Researcher: The target is the epsilon subunit of DNA polymerase III, and the binder is a nanobody. Residues are numbered sequentially along each chain.
Target sequence: MDPELLSLLVTRTMPFGKYQGRLIADLPGPYLAWFARKGFPPGELGRLLALMLELDHNGLSSLLTPLRQSAGKPSDKSQGKPAGKSAGKSVGKP
Starting nanobody, the first template: QVQLQESGGGSVQAGGSLRLSCVASGSISNIESVDWYRQAPGKQRELVAGIILPPTTRYGDFVKGRFTISRDNAKNTVYLQMDSLKPEDTAVYYCAADRAGETGGLTTYWGHGTQVTVSS

Modelled complex:
């Protein structure tokens, strides 16, 4: 497994489509699976999508945790479009 | 819901050309691919051409060099330019689009089809 390619999963973002701007590592499994059916794009993007699908399919996404911390990019899976969500939750974590 | 409308079909002599259009309307955000398929009577539906973002085109083996798929992003329209048509190209041509949903899964929407008939 290429550790440099793994680090790109948590630094590169999707350049098009519904998830444009989202880290490759944060793409939903069904979206990744669609590329497997349709054909991955050429070049680096296709290799990253295929690698991420392989990690997700095999339950190995936790391998990315130290790389996310090194890149300073926390996981942002809850992308939702919440309308007027209250912020009454406790926080206070500098 | 995506609605797809094909146009440009018709009858043409062998060696002639046609340009098919597929116009998307409705909820057209998150369309990730558009493909053209064809189906002749008694045959299975087969891929003619497709376009995926970033723009990557693909063609069925039988149509390389004769057909060209293209996209006009401003018009939400995908074209299939068909040149050097042969009688065996006679079929109903369908446009299909894959749109990403809220969970990331994709749904395929189909047009109604347009008839292409090539006379010898």
Every structure and binding outcome here is a computer estimate based on predicted interfaces; none has been measured.

Researcher: What's the binding verdict on glutamate 32 to phenylalanine together with proline 54 to valine?

Modeller: Unfavorable: much weaker binding is predicted. In the template, the binder's Glu32, in CDR1, touches target Gly17, Tyr31 and Trp34, and its side chain hydrogen-bonds to Tyr31 and to the backbone of Lys18. Pro54, in CDR2, rests against target Phe16. With both mutations, the model settles on no reliable placement. Phenylalanine cannot replace glutamate's hydrogen bonds, which may contribute, but the pair doesn't separate the two effects. The template stays.

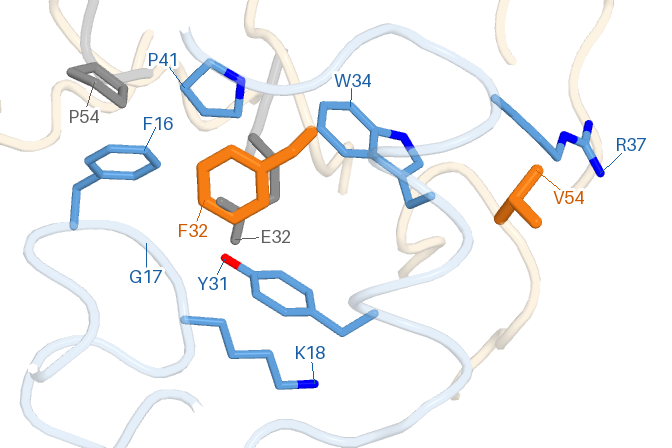
Glutamate 32 to phenylalanine and proline 54 to valine, near target Phe16, Lys18, Tyr31 and Trp34; old side chains are gray, new ones orange and target residues blue. The close-ups each come from a single predicted structure, whose polar contacts are dashed; a bond that most other predictions lack is treated as absent in the text.

Researcher: Would a design with asparagine 30 to threonine and leucine 106 to methionine bind more weakly than the template, or more strongly?

Modeller: Probably neither; the prediction is roughly equal. Binder residue 30, in CDR1, keeps its contact with target Lys18, and residue 106, in CDR3, still covers Tyr31 and Trp34. Methionine is, like leucine, a flexible hydrophobic side chain, which probably explains the easy swap. The salt bridge from the binder's Glu102 to target Lys18 disappears without a visible penalty. The template is unchanged.

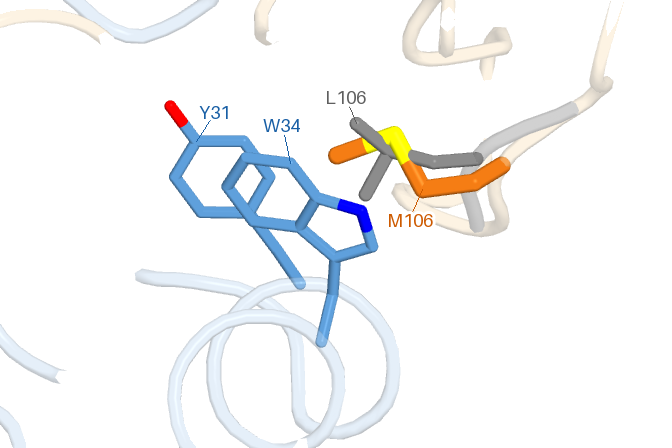
Leucine 106 to methionine, beside target Tyr31 and Trp34.

Researcher: Does binding survive glutamate 32 to aspartate intact?

Modeller: No, it weakens greatly in the prediction. This mutation is alone, so the loss belongs to position 32. Aspartate keeps the negative charge but is shorter, and the model no longer finds a dependable pose. The likely inference is that charge alone is not enough: the side chain also needs glutamate's length to serve Tyr31 and the Lys18 backbone. The template stays.

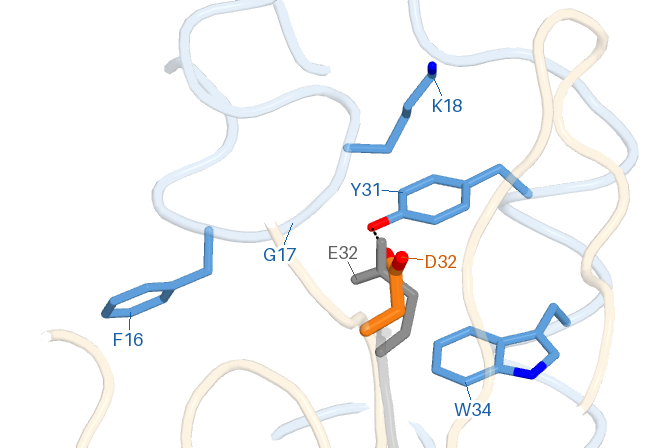
Glutamate 32 to aspartate, near target Gly17, Lys18, Tyr31 and Trp34.

Researcher: Suppose serine 29 to aspartate and arginine 99 to leucine were both present. Would this become a poorer binder of the target?

Modeller: Yes, a poorer one is predicted. Yet neither binder position, one in CDR1 and the other in CDR3, has a steady contact with the target before or after. The binder's Glu102 even gains a backbone hydrogen bond to target Tyr19. The contacts don't explain the decline, and the two mutations can't be told apart. Neither is kept.

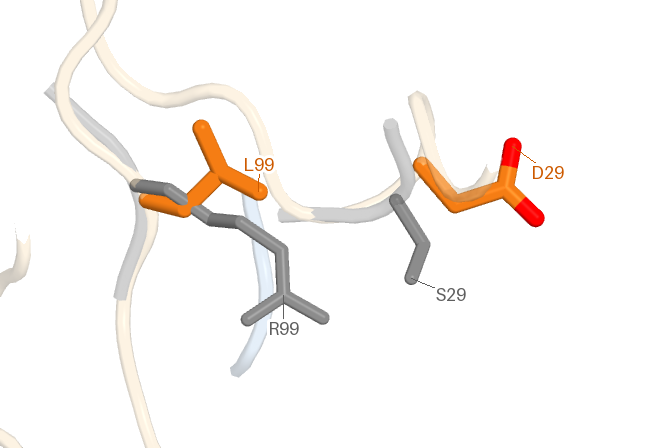
Serine 29 to aspartate and arginine 99 to leucine; no target residue is close enough to be drawn.

Researcher: What's the verdict on glycine 101 to aspartate?

Modeller: Indifferent: no real change in predicted binding. Binder residue 101, in CDR3, only grazes target Lys18 and Tyr19, with either side chain. Glu32 loses its contact with Gly17, but its other contacts remain. A position this marginal probably offers a new charge little to work with. The template stays as it was.

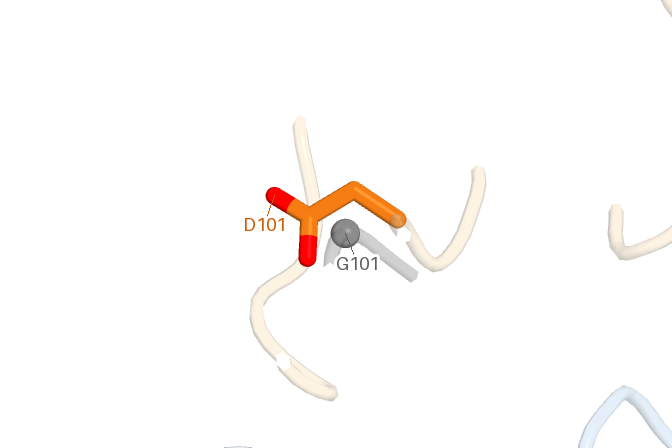
Glycine 101 to aspartate; no target residue is close enough to be drawn.

Researcher: And glycine 104 to aspartate: would that bind more weakly than the template, or more strongly?

Modeller: Weaker, most likely, and by a wide margin. The binder's Gly104, in CDR3, uses its backbone to hydrogen-bond with target Tyr19 and with the backbone of Tyr31. With aspartate, no trustworthy pose emerges. Glycine has no side chain, so a plausible reading is that any added bulk crowds this close backbone pairing. The template keeps its glycine.

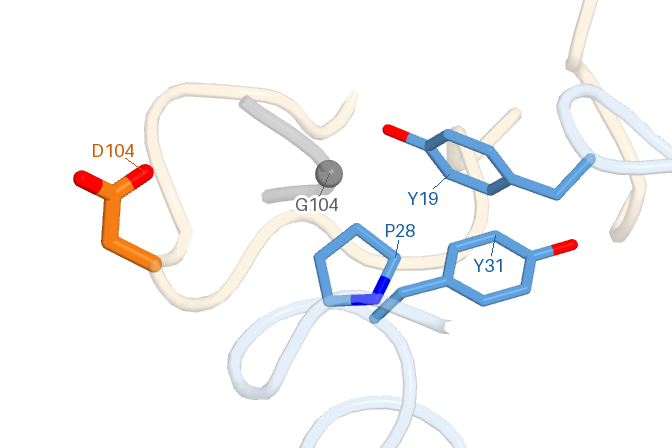
Glycine 104 to aspartate, laid onto the earlier design's pose, with target Tyr19, Pro28 and Tyr31.

Researcher: Does binding survive glycine 101 to threonine intact?

Modeller: Yes, intact, according to the prediction. Threonine, like glycine, makes only marginal contact with target Lys18 and Tyr19. As with aspartate here, the side chain probably matters little because it has so little target surface to meet. The mutation isn't carried forward.

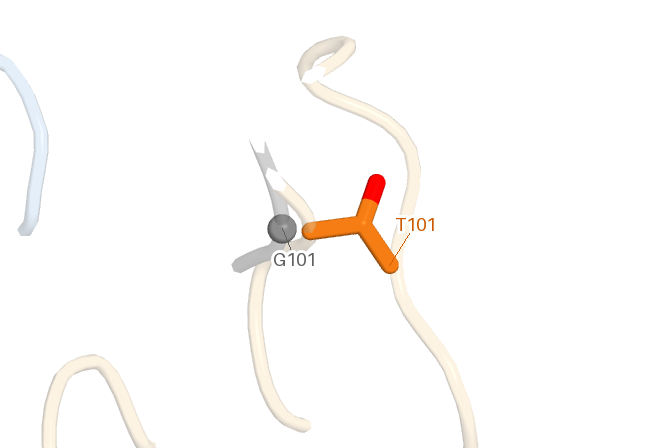
Glycine 101 to threonine; no target residue is close enough to be drawn.

Researcher: Suppose glutamate 32 to arginine and glycine 104 to glutamate were combined. Would this become a poorer binder?

Modeller: Yes, a far poorer one is predicted, with no reliable pose. Arginine reverses the charge at binder position 32, close to positively charged target Lys18, while glutamate puts a side chain where Gly104 had none. Either could be harmful, but the design can't apportion the loss. The template remains unchanged.

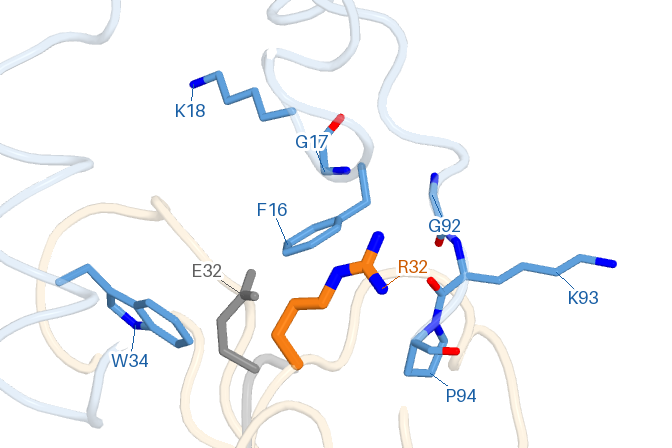
Glutamate 32 to arginine, near target Gly17, Lys18 and Trp34.

Researcher: What's the verdict on glycine 105 to tyrosine with leucine 106 to isoleucine?

Modeller: Favorable: stronger binding is predicted. Binder residue 105, in CDR3, goes from a glancing touch to real contact with target Pro30. Isoleucine 106 keeps Trp34 but gives up Tyr31, and Glu32 loses its contact with Gly17. The tyrosine's new aromatic surface on proline may outweigh those losses, though the mutations weren't tested apart. Both are carried forward, so the template now has Tyr105 and Ile106.

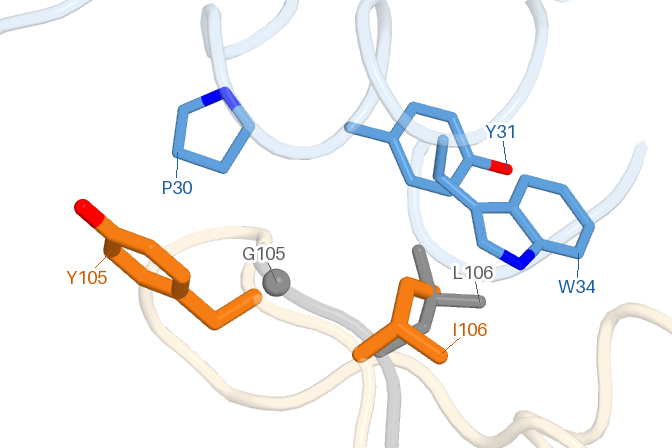
Glycine 105 to tyrosine and leucine 106 to isoleucine, with target Pro30, Tyr31 and Trp34.

Researcher: On that template, would aspartate 35 to valine bind more weakly, or more strongly?

Modeller: Probably neither; the two are predicted to be about equal. The binder's Asp35, in CDR1, forms a salt bridge with target Lys38, and valine leaves only a faint contact. Arg58 also loses its contact with Lys38, where two positive charges had been close. The binder's Asp98 still pairs with that lysine, which may be why the loss is tolerated. Asp35 stays in the template.

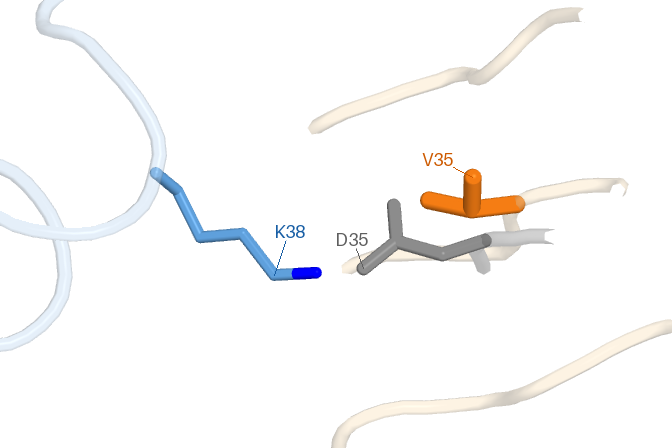
Aspartate 35 to valine, beside target Lys38.

Researcher: Does binding survive threonine 56 to alanine plus glycine 104 to glutamine intact?

Modeller: No, it weakens in the prediction. Binder residue 56, in CDR2, barely meets target Pro41 and Pro42 before or after. Glutamine 104 touches Pro28, but the backbone hydrogen bonds to Tyr19 and Tyr31 are gone and the binder shifts. Ala100 loses Tyr31 and Glu102 loses its salt bridge, while Ile106 regains Tyr31 and Gly101 gains a backbone bond to Lys18. Bulk at 104 is the likelier cause, though the pairing leaves doubt. Neither mutation is kept.

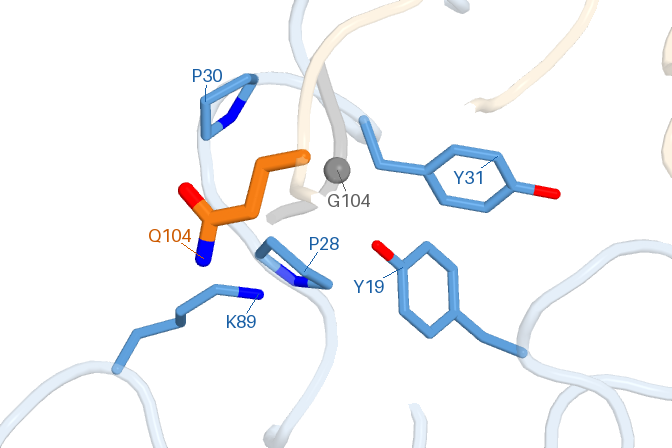
Glycine 104 to glutamine, with target Tyr19, Pro28, Pro30 and Tyr31.

Researcher: Suppose glutamate 102 to glutamine were present. Would this become a poorer binder?

Modeller: No, about as good as before, by prediction. The binder's Glu102, in CDR3, forms a salt bridge with target Lys18; uncharged glutamine cannot, and barely reaches it. That salt bridge therefore seems to add little, perhaps because it is exposed to water. The template keeps Glu102.

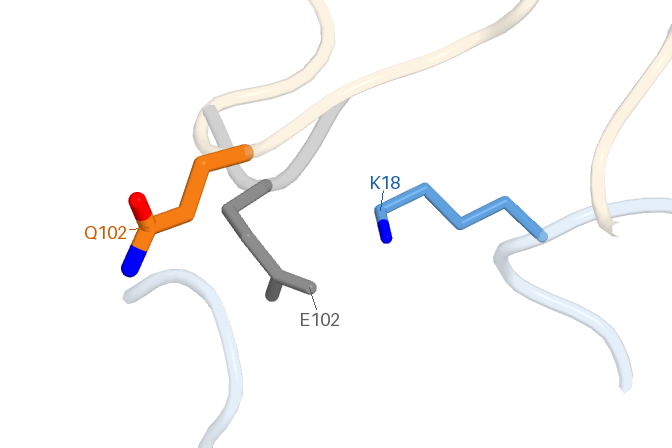
Glutamate 102 to glutamine, beside target Lys18.

Researcher: What's the verdict on glycine 104 to tryptophan?

Modeller: Unfavorable: weaker binding is predicted. Tryptophan gains contact with target Pro28 and Pro30, but the backbone hydrogen bonds to Tyr19 and Tyr31 are lost and the pose moves. Tyr105 loses Pro30, Ala100 loses Tyr31, and Glu102 loses its salt bridge. Glu32 regains Gly17 and Gly101 bonds to Lys18, evidently too little to compensate. The large side chain probably displaces the loop. Gly104 stays.

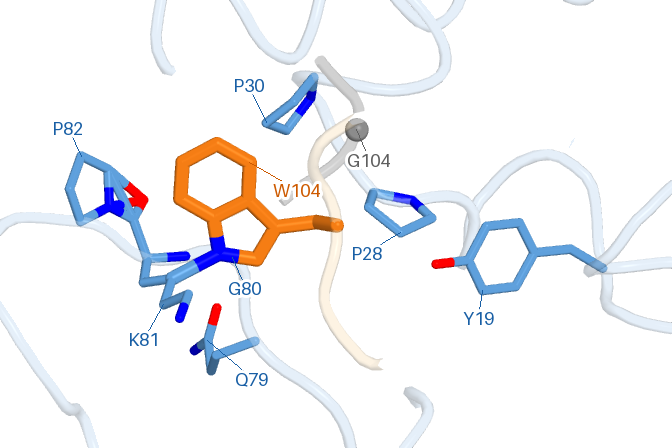
Glycine 104 to tryptophan, with target Tyr19, Pro28 and Pro30.

Researcher: Would alanine 100 to valine bind more weakly than the template, or more strongly?

Modeller: Stronger, most likely. Binder residue 100, in CDR3, touches target Lys18 and Tyr31 both before and after, and Glu32 regains contact with Gly17. Valine's slightly larger hydrophobic side chain probably fills the same spot better. Val100 joins Tyr105 and Ile106 in the template.

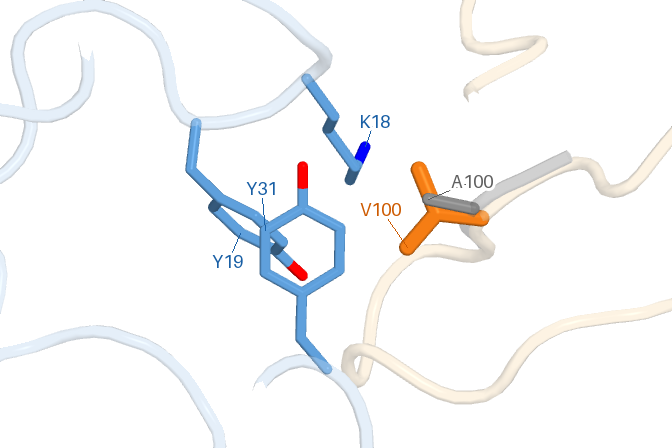
Alanine 100 to valine, with target Lys18, Tyr19 and Tyr31.

Researcher: Does binding survive glutamate 102 to aspartate intact?

Modeller: Yes, intact, in the prediction. The shorter aspartate still forms the salt bridge with target Lys18. Since charge is preserved, and even uncharged glutamine was tolerated here, little change is unsurprising. The template keeps Glu102.

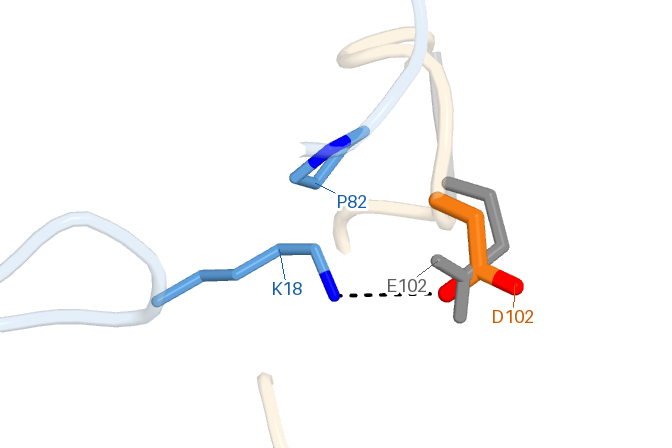
Glutamate 102 to aspartate, with target Lys18 and Pro82; the old binder is laid onto the new pose.

Researcher: Suppose isoleucine 106 to phenylalanine were present. Would this become a poorer binder?

Modeller: No, a better one is predicted. Ile106 touches only target Trp34, whereas phenylalanine covers both Tyr31 and Trp34. Pro54 also gains contact with Phe16. A broad aromatic ring likely suits these two aromatic neighbors, and the mutation stands alone, so the gain is its own. Phe106 replaces Ile106 in the template.

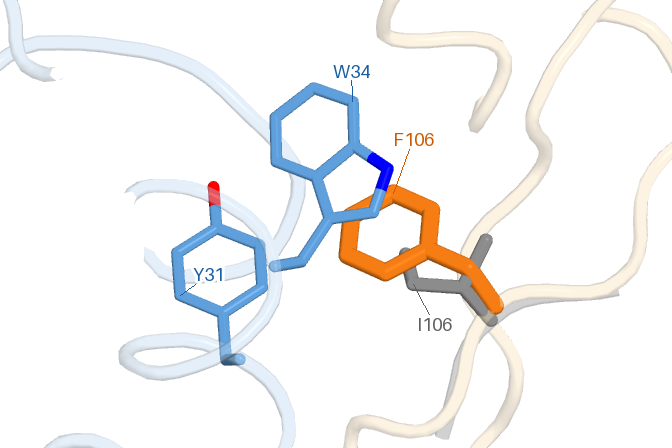
Isoleucine 106 to phenylalanine, with target Tyr31 and Trp34.

Researcher: What's the verdict on glycine 104 to valine?

Modeller: Unfavorable: much weaker binding is predicted. Valine touches target Pro28 and Pro30, and Gly101 gains a backbone bond to Lys18. But the backbone bonds from position 104 to Tyr19 and Tyr31 vanish, along with Glu102's salt bridge. Even a modest side chain seems too much here. The template stays.

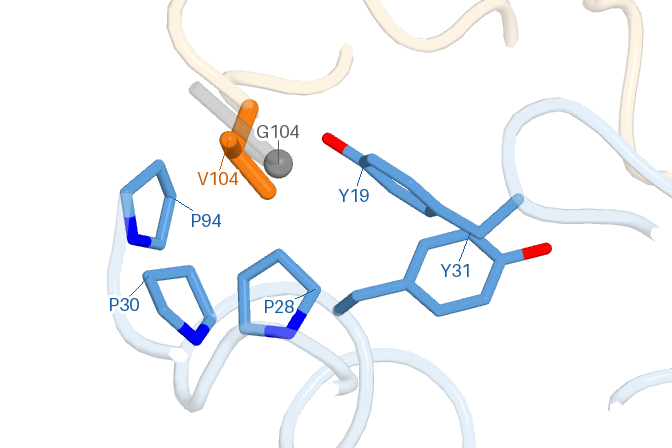
Glycine 104 to valine, with target Tyr19, Pro28, Pro30 and Tyr31.

Researcher: Would glutamate 32 to glutamine with aspartate 35 to tyrosine bind more weakly, or more strongly?

Modeller: Weaker, most likely, and by a large amount. Glutamine 32 keeps its hydrogen bond to target Tyr31 and touches Trp34, but loses the bond to the Lys18 backbone and the contact with Gly17. Tyrosine 35 gives up the salt bridge with Lys38. Ser33 also loses a hydrogen bond to Lys38, and Pro54 loses Phe16, while Leu53 gains Phe35. Losing two negative charges near target lysines may hurt, but the effects can't be separated. Neither mutation is kept.

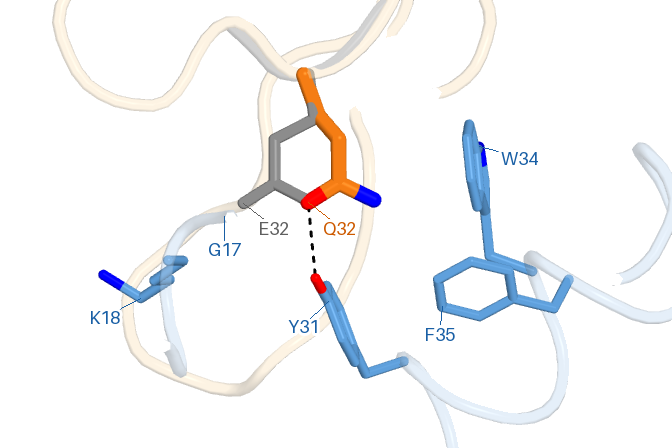
Glutamate 32 to glutamine, near target Gly17, Lys18, Tyr31 and Trp34; the old binder is laid onto the new pose.

Researcher: Does binding survive glycine 104 to tyrosine intact?

Modeller: No, it weakens greatly in the prediction. Tyrosine touches target Tyr19, Pro28 and Pro30, yet the backbone hydrogen bonds to Tyr19 and Tyr31 are lost, the pose shifts, and Ser33 loses its bond to Lys38. New aromatic contact apparently doesn't repay the bulk. Gly104 stays in the template.

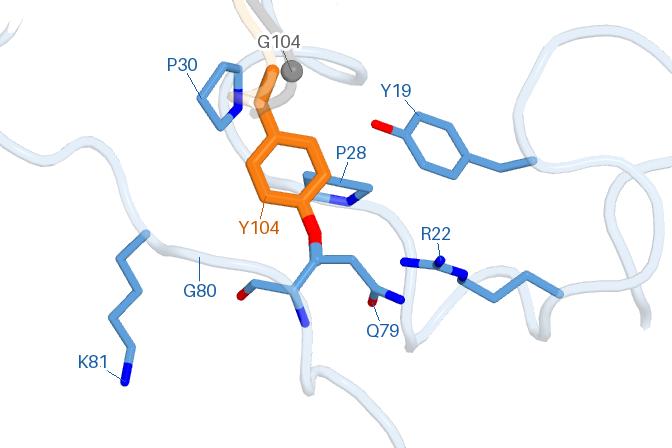
Glycine 104 to tyrosine, with target Tyr19, Pro28 and Pro30; the old binder is laid onto the new pose.

Researcher: Which design stands as the best overall?

Modeller: The template with Val100, Tyr105 and Phe106, predicted to bind far better than the starting nanobody.
Final sequence: QVQLQESGGGSVQAGGSLRLSCVASGSISNIESVDWYRQAPGKQRELVAGIILPPTTRYGDFVKGRFTISRDNAKNTVYLQMDSLKPEDTAVYYCAADRVGETGYFTTYWGHGTQVTVSS

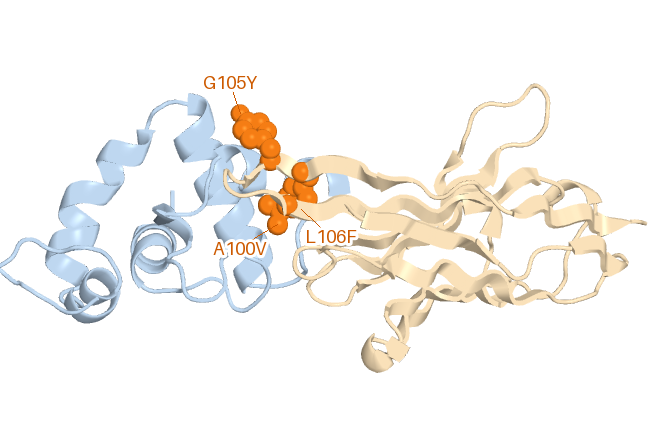
The whole final complex, target pale blue and binder pale orange, with the side chains that differ from the start as orange spheres.

Researcher: What does this target want from a binder?

Modeller: The predictions favor a hydrophobic CDR3 surface against target Tyr31, Trp34 and Pro30. At binder position 106, phenylalanine beats isoleucine; at 100, valine beats alanine. Tyrosine at 105 looks useful against Pro30, but it arrived with another mutation, so its share is uncertain.

Position 104 should stay glycine. Every replacement is predicted to be worse, whether charged, polar, aliphatic or aromatic, and contacts with the nearby prolines never make up for it. Two of those designs carried a second mutation, but the others did not.

Position 32 favors glutamate, long enough and able to hydrogen-bond. Aspartate alone fails; phenylalanine, arginine and glutamine fail too, though always with a partner mutation.

Negative charge suits the surroundings of target Lys18 and Lys38, but not every salt bridge counts. Losing the one at 102 or at 35 changes little by itself. Asp98 also pairs with Lys38 and contacts Trp34, but it was never varied, so its importance is only inferred. Position 101 tolerates change without rewarding it. Finally, avoid assuming that residues without target contacts are free to change: the paired mutations at 29 and 99 are predicted to weaken binding for reasons the contacts don't show.